Engineer: The target is RWD domain-containing protein 3 from Monopterus albus.

Target sequence: MSEAALEEVSVLPSIYCGQGEFRLIQQSAEDGLLVQINSTVGGETGLDVSLLFNLHPHYPCCPPNISVSSTRLSRTQCHSIRQKLLDQAAALPSEPMVYKLPAWVKIHQREEEEWTAVLLLDHIRSRNRYVGRLEQWTQQLQLAGRLLLGRSILIILQGARADIKEFCHRLKSVKVDVDSSGKKCKERMMKVLIESPSAFCCGHSLQGFVVKNYQSLAELTAAFQDLHMTELYQKILPSLSD

Starting binder sequence: EEELRYFFTERGMELVIEQLEFLVREGLISREEYEERLENLLEQFGIYRGDFREEFRRFRRRRR

Backbone model:
């Protein structure tokens, strides 16, 4: 049992100091230290995640064993959290690290939150090829949304924030349009009109990625109303009137 | 299980402060929560060390 491990565990309650947040489960020279750190987010409706860290006798020369359980999250979600914590632990030097790890539960869940974004494109020249590319990207990145084709070209995306960011990166980086001479266009003007957690801007998760044409502002308004995104639409309207 | 005995070493204090600052930067605790927890830590350390506030502030400044 290392002095570094005992020193670290002794200060964990000063960091994770909420009622029931920290518990030393077992301390033994043969098996090392077993500590529990519980994570809750926002009252009774927040995340309830229990983290169990086994600090082997050779810790911190080796990373801890990590177990993740929850009464409210699915097995798949707990597995995802565990994998994130393992990835973080593997990236750290062979020094005390357990005090850093519980924060990544909340950071990971924040990143896995569903987000909604609306993008504005200035034009599309090769519609069939371009639309096909966008559809392929949404499938690859597990994004839902809509491509609204009319006077303004709008892309609505829903999914993990990291995947939305990757979609935007591809959109800025890949030259998929060509001019009338067949030469690829250098730059595409794309504007992010809004990007926010879906809970703040819509009541329902979208299914699939659907391409729709519209011929009037009234049709565009109806499209957003049908998606239950009226508040989001009101926020982007000033950008469309220009 | 027996309650864990508290160790108030300079290294242990560094870990607490580093993690609390990280939690504030990530928006996981408020500045007010940080100050409350830091104040509690300083009080416990002061009981152990005597007149520690100026030493602890110097310690924080130079731990980078």
């Amino acid at each position: 049992m290392s002095e570094a491990a005992l020193e670290e565990v002794s200060v964990l309650p000063s960091i994770y100091c909420g009622q029931g947040e920290f518990r030393l489960i077992q301390q033994s020279a043969e098996d090392g230290l077993l500590v529990q750190i519980n994570s809750t987010v926002g009252g009774e409706t927040g995340l309830d995640v229990s983290l169990l860290f086994n600090l082997h006798p050779h810790y911190p020369c080796c990373p801890p064993n990590i177990s993740v359980s929850s009464t409210r999250l699915s097995r798949t979600q707990c597995h995802s959290i565990r994998q994130k914590l393992l990835d973080q632990a593997a990236a750290l030097p062979s020094e005390p690290m357990v005090y850093k790890l519980p924060a990544w539960v909340k950071i990971h869940q924040r990143e896995e939150e569903e987000w909604t974004a609306v993008l504005l494109l200035d034009h599309i020249r090769s519609r069939n090829r371009y639309v096909g590319r966008l559809e392929q990207w949404t499938q690859q990145l597990q994004l839902a949304g809509r491509l609204l084709l009319g006077r303004s070209i709008l892309i609505i995306l829903q999914g993990a924030r990291a995947d939305i960011k990757e979609f935007c990166h591809r959109l800025k980086s890949v030259k998929v349009d060509v001019d009338s001479s067949g030469k690829k266009c250098k730059e595409r003007m794309m504007k992010v009109l809004i990007e926010s957690p879906s809970a703040f801007c819509c009541g329902h998760s979208l299914q699939g990625f659907v391409v729709k044409n519209y011929q009037s502002l009234a049709e565009l308004t109806a499209a957003f109303q049908d998606l239950h995104m009226t508040e989001l639409y009101q926020k982007i309207l000033p950008s469309l009137s220009d | 299980e027996e309650e864990l005995r508290y160790f108030f070493t300079e290294r242990g204090m560094e870990l607490v402060i580093e993690q609390l600052e990280f939690l504030v930067r990530e928006g996981l605790i408020s500045r007010e929560e940080y100050e409350e927890r830091l104040e509690n830590l300083l009080e416990q350390f002061g009981i152990y060390r005597g007149d520690f506030r100026e030493e602890f502030r110097r310690f924080r400044r130079r731990r980078r």

Analyst: Every structure and every effect on binding here is computed, not measured.

Engineer: What does E1V+L15M+L20F do to the binder?

Analyst: Predicted binding is essentially unchanged, so the starting design stays. In the binder's first helix, Met15 keeps leucine's contacts with target Glu8 and Tyr99 and adds Val11 and Pro96, while Phe20 sits more firmly against target Ile15. Val1 makes no lasting contact. Losses at target Ser14 and Cys17 may offset the gains.

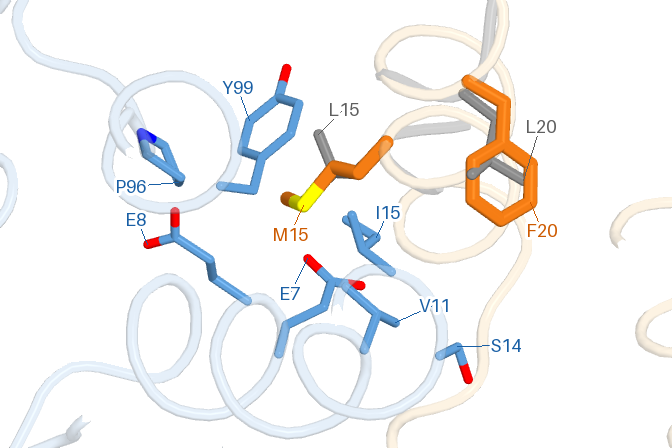
L15M and L20F near target Val11, Ile15 and Tyr99, with old side chains gray, new ones orange and target residues blue. Throughout, dashed lines are the polar contacts of just the one model drawn; some don't hold up in repeat predictions, and the text doesn't count them.

Engineer: And F8I+E26H+L41F?

Analyst: This mutant comes out ahead in the prediction and becomes the best design so far. Ile8, in the opening loop, brushes target Glu7, Ser10 and Val11, where phenylalanine had no steady contact. His26 gives up glutamate's salt bridge to target Arg110 but keeps the backbone hydrogen bond and the packing on Ile107. In the second helix, Phe41 rests on target Val11 and Ser14, whereas leucine only grazed Ser14. Binder Thr9 and Gly12 also gain backbone hydrogen bonds to target Glu7. No single mutation can be credited.

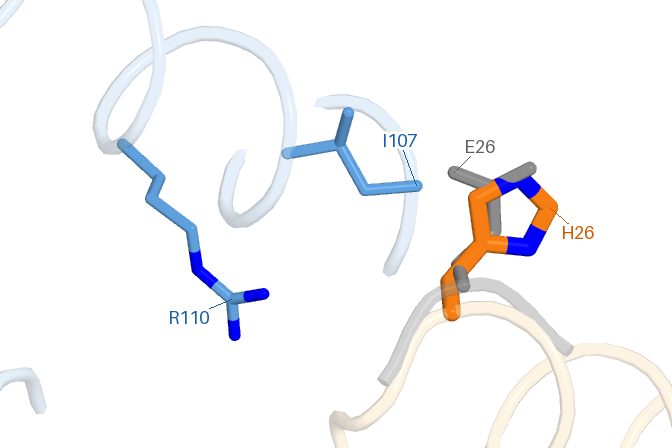
E26H beside target Ile107 and Arg110.

Engineer: What about L20A?

Analyst: It is strongly disfavored by the calculation, which finds no reliable binding pose. Binder Leu20 lay against target Ile15. Alanine is probably too small to fill that hydrophobic space, and may also support the binder's own fold less well.

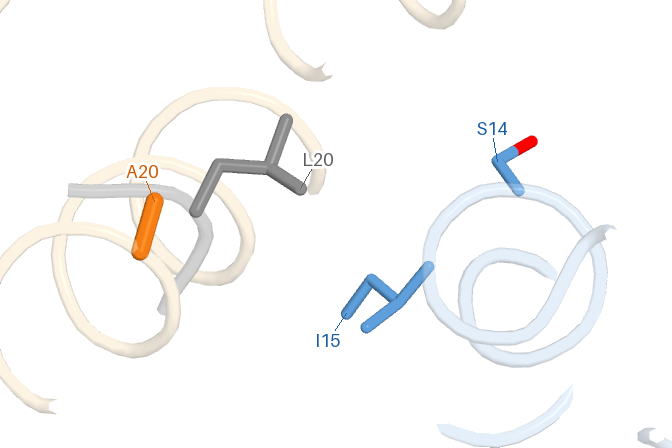
L20A near target Ser14 and Ile15.

Engineer: How does R11H fare?

Analyst: The prediction puts it about level, and it is not kept. Arginine and histidine at this first-helix position both only skim target Glu7, suggesting that a full positive charge adds little here.

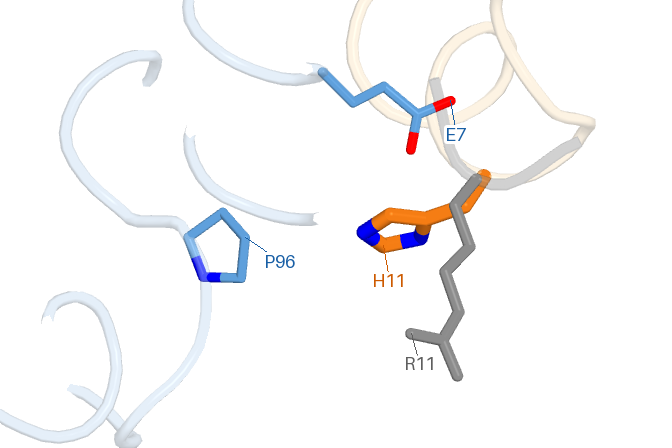
R11H with target Glu7 and Pro96.

Engineer: What happens with Q19R+L23A+F45M?

Analyst: Predicted binding is sharply reduced. Binder Arg19 retains glutamine's hydrogen bonds to target Tyr16 and the Tyr99 backbone, but also lies against Lys100, a like charge. Ala23 loses leucine's light touch on target Ile15 and Ala103, and Met45 loses phenylalanine's on Ser10, Val11 and Ser14. The backbone bonds to target Glu7 go too. Repulsion and lost packing could both contribute.

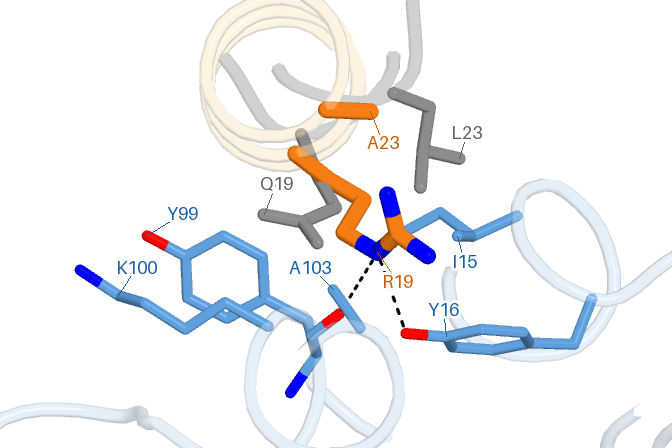
Q19R and L23A with target Ile15, Tyr16, Tyr99, Lys100 and Ala103.

Engineer: And V16S+Q19W+R37M?

Analyst: It falls far behind in the prediction, with no trustworthy pose. Binder Val16 packed on target Val11 and Ile15, Gln19 bonded to Tyr16 and Tyr99, and Arg37 bonded to the Ile15 backbone. Serine offers less hydrophobic surface, tryptophan is much bulkier, and methionine's side chain cannot donate a hydrogen bond. Any of these could be responsible.

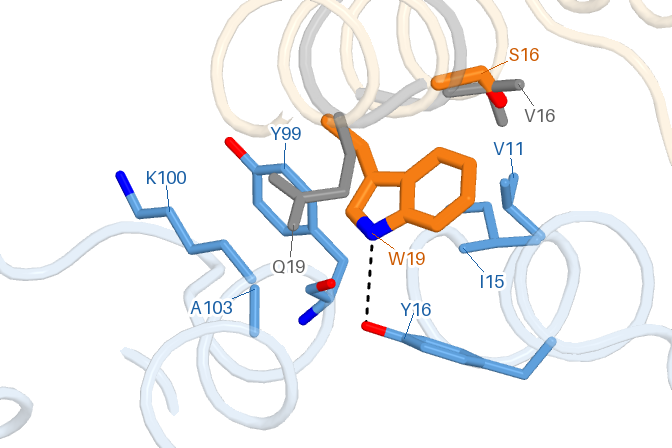
Q19W and V16S near target Val11, Ile15, Tyr16 and Tyr99.

Engineer: What does E2L give?

Analyst: It outperforms in silico and is carried forward as the best design so far. Neither glutamate nor leucine at this spot near the binder's N-terminus holds a contact with the target. Binder Leu15 gains packing on target Val11, but the contacts don't explain how the mutation helps.

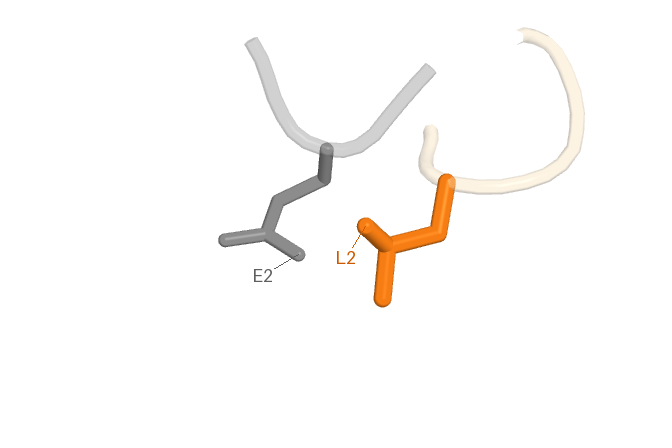
E2L, with the old binder laid onto the new pose and no target residue close enough to draw.

Engineer: How about V16L?

Analyst: That is expected to reduce affinity. Binder Leu16 keeps valine's contact with target Val11 and reaches Ser14. However, binder Ile8 leaves Val11, and Thr9 and Gly12 lose their backbone bonds to target Glu7. The longer side chain may nudge the neighboring loop out of place.

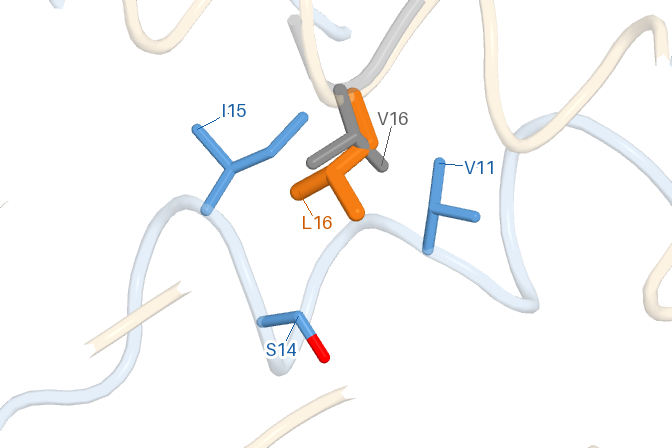
V16L beside target Val11, Ser14 and Ile15.

Engineer: What comes of G12A+L15M+L20F?

Analyst: The mutant underperforms by a wide margin in silico. At the start of the first helix, Ala12 loses glycine's backbone bond to target Glu7. Binder Phe20 packs on target Ser14 and Ile15, but Met15 and Ile8 both lose their packing on Val11. L15M and L20F appeared earlier without a net cost, which casts suspicion on G12A, though the background differed.

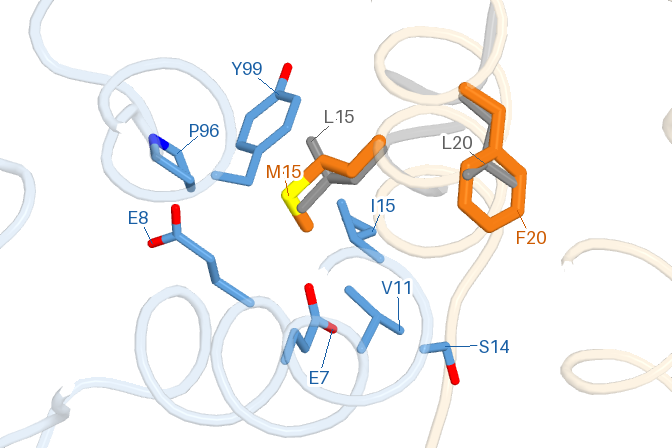
L15M and L20F with target Glu8, Val11, Ser14, Ile15 and Tyr99.

Engineer: And E3D?

Analyst: Predicted binding hardly moves, so the best design so far stands. Binder Glu3 only grazes target Gln27, and the shorter aspartate drops that contact, which seems to matter little.

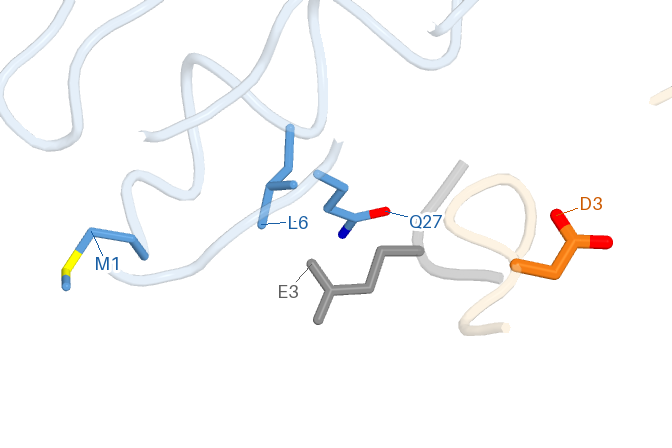
E3D near target Met1, Leu6 and Gln27.

Engineer: What is the effect of E18R+L20F+L23N?

Analyst: The calculation disfavors it. Binder Arg18 loses glutamate's hydrogen bond and packing with target Tyr99, and puts a positive charge near Lys100. Phe20 packs on target Ile15, but polar Asn23 keeps only a faint contact with Ala103. The backbone bonds to target Glu7 also disappear, so the cost has several possible sources.

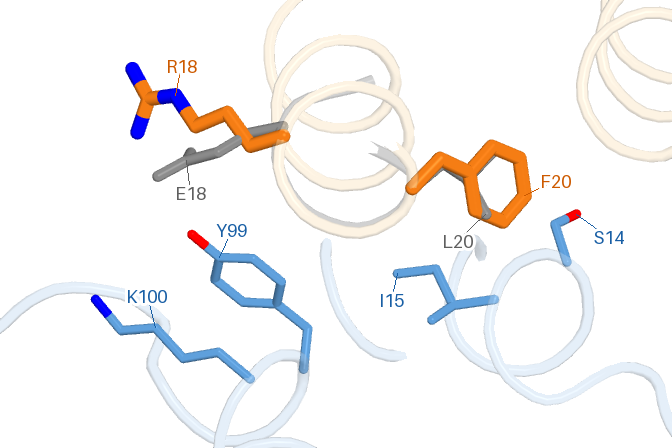
E18R and L20F near target Ser14, Ile15, Tyr99 and Lys100.

Engineer: How does E1Y+I8V+R11T compare?

Analyst: It comes out behind in the prediction. Binder Tyr1 stays clear of the target, as glutamate did. Ile8 packs on target Glu7 and Val11 in the best design so far, and the smaller valine scarcely reaches them. Thr11 loses the salt bridge to Glu7 that arginine makes in that design. Since histidine was tolerated there earlier, the thinner packing may matter more.

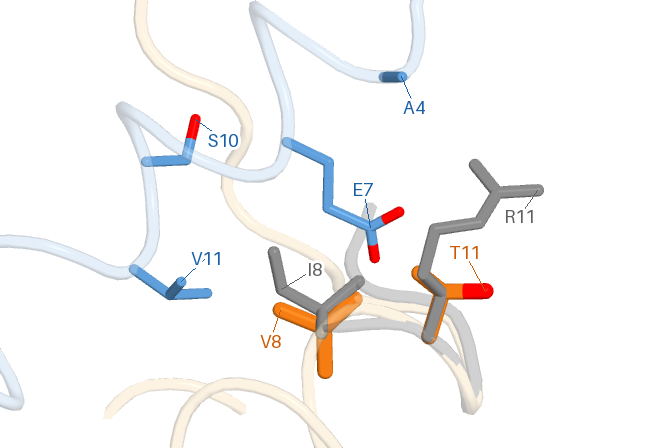
I8V and R11T with target Ala4, Glu7, Ser10 and Val11.

Engineer: What about G12A alone?

Analyst: Predicted binding is reduced. Alanine just touches target Val11, while the backbone bonds from binder positions 9 and 12 to target Glu7 vanish, along with Ile8's packing on Val11. Glycine probably allows a close approach that even a methyl group hinders. The drop is smaller than with L15M+L20F added, so G12A seems to explain only part of that result.

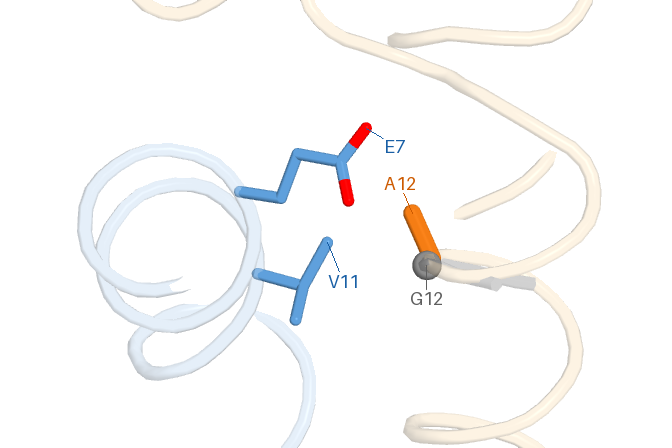
G12A beside target Glu7 and Val11.

Engineer: And E3V+L15Y+F41H?

Analyst: This combination is expected to lower affinity. Binder Val3 grazes target Gln27 as glutamate did. Tyr15 keeps leucine's contacts and adds target Pro96, and His41 adds a hydrogen bond to target Ser14 and packing on Val11. Yet binder Ile8 leaves Val11 and the backbone bonds to Glu7 are lost, which may outweigh the additions.

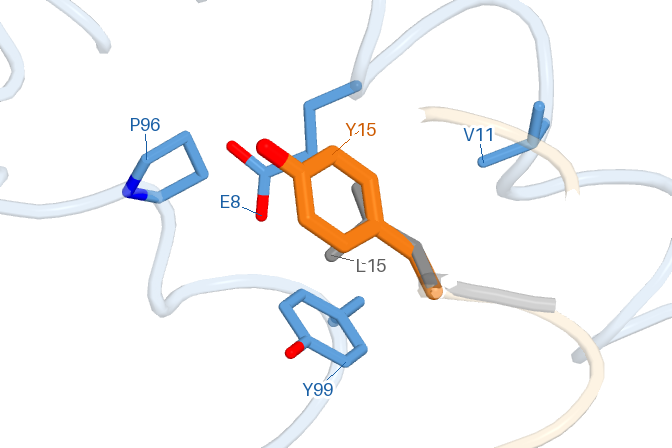
L15Y with target Glu8, Val11, Pro96 and Tyr99.

Engineer: What does L15N do?

Analyst: It underperforms in silico. Binder Asn15 hydrogen-bonds to target Tyr99 but gives up leucine's packing on Glu8 and Val11, and binder Gly12 loses its bond to Glu7. A new polar contact apparently cannot replace the hydrophobic bulk spanning these two target helices.

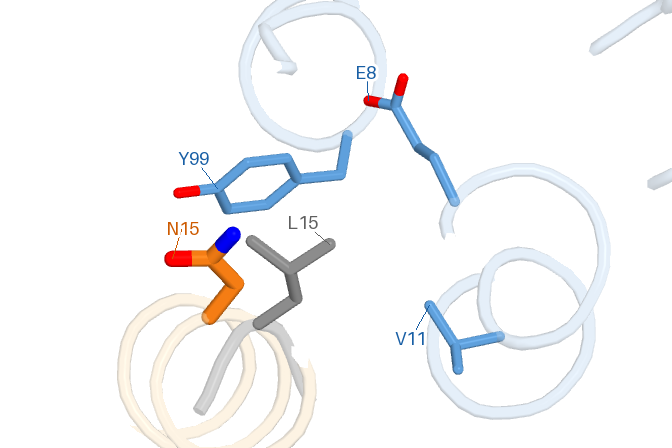
L15N with target Glu8, Val11 and Tyr99.

Engineer: How does I8F+F22T+F45M turn out?

Analyst: It is disfavored by the calculation. Binder Phe8 trades isoleucine's packing on target Glu7 and Val11 for a glancing contact with Ser10. Thr22 loses the aromatic ring's hold on target Ala103 and Ile107, and Met45 no longer brushes Ser10 and Ser14. The backbone bonds to Glu7 go as well. Lost packing is a plausible cause, but the mutations can't be separated.

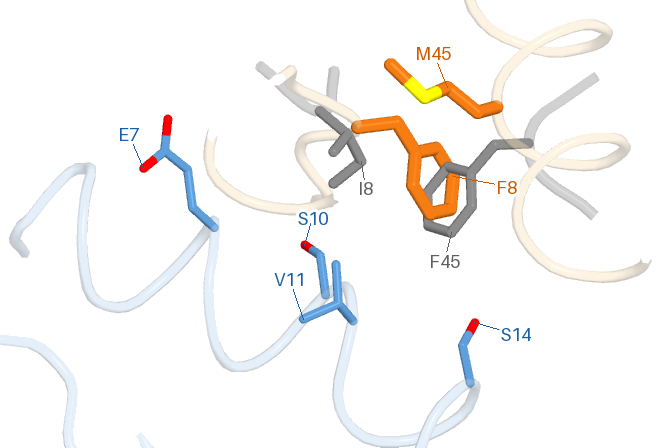
I8F and F45M near target Glu7, Ser10, Val11 and Ser14.

Engineer: And F7I+L15G+F45L?

Analyst: Predicted binding is greatly reduced. Binder Ile7 picks up a faint contact with target Glu7, while Leu45 loses phenylalanine's with Ser10 and Ser14. Gly15 strips away the side chain that covered target Glu8, Val11 and Tyr99, and may loosen the helix. Binder Gly12 and Glu18 lose their hydrogen bonds too. This fits the L15N result, though the other mutations may contribute.

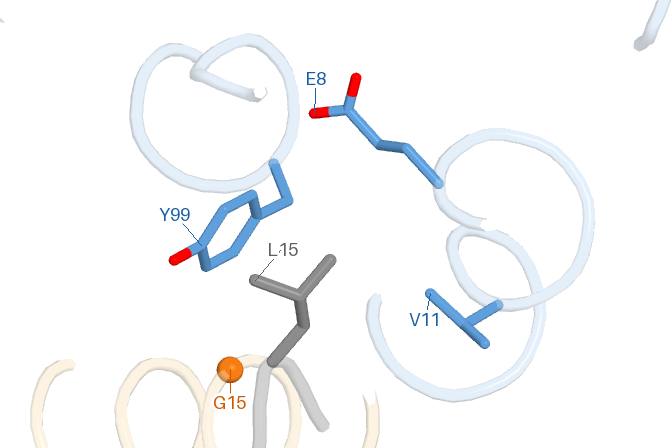
L15G with target Glu8, Val11 and Tyr99.

Engineer: Which design is best overall?

Analyst: The one carrying E2L+F8I+E26H+L41F, which comes out far ahead of the start in the prediction and has a confidently modelled interface.

Final sequence: ELELRYFITERGMELVIEQLEFLVRHGLISREEYEERLENFLEQFGIYRGDFREEFRRFRRRRR

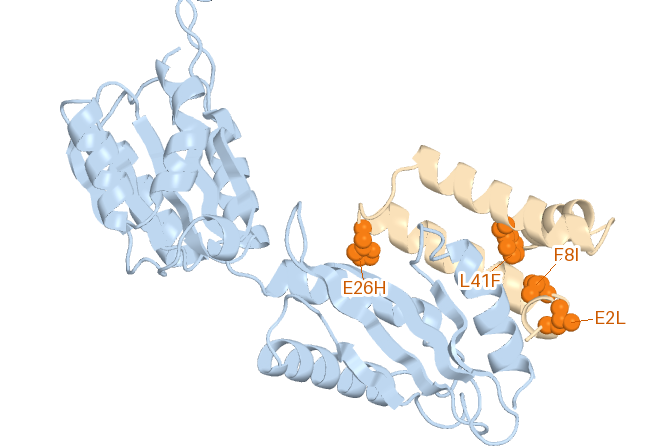
The whole final complex, with the target pale blue, the binder pale orange and side chains that differ from the start as orange spheres.

Engineer: What does this target want from a binder?

Analyst: The predictions favor hydrophobic cover over target Val11, Ile15 and Tyr99, supplied by a leucine-sized side chain at binder position 15, a compact valine at 16 and a bulky one at 20. They also favor glycine at 12, which joins Thr9 in backbone bonds to target Glu7. Leucine at 2 is favored for reasons that remain unclear.

Other positions were tested only in combination, or not at all. In the best model, binder Ile8 packs on target Glu7 and Val11, Phe41 on Ser14, and Phe22, His26 and Leu28 around Ile107. Polar anchors come from binder Glu18 to target Tyr99, Gln19 to Tyr16 and Tyr99, and Arg37 to the Ile15 backbone.

The calculations argue against shrinking binder positions 15 or 20, making 15 small and polar, or enlarging 12 or 16. Less certainly, they discourage positive charge near target Lys100. Extra contacts elsewhere did not rescue mutants that lost the backbone bonds to target Glu7.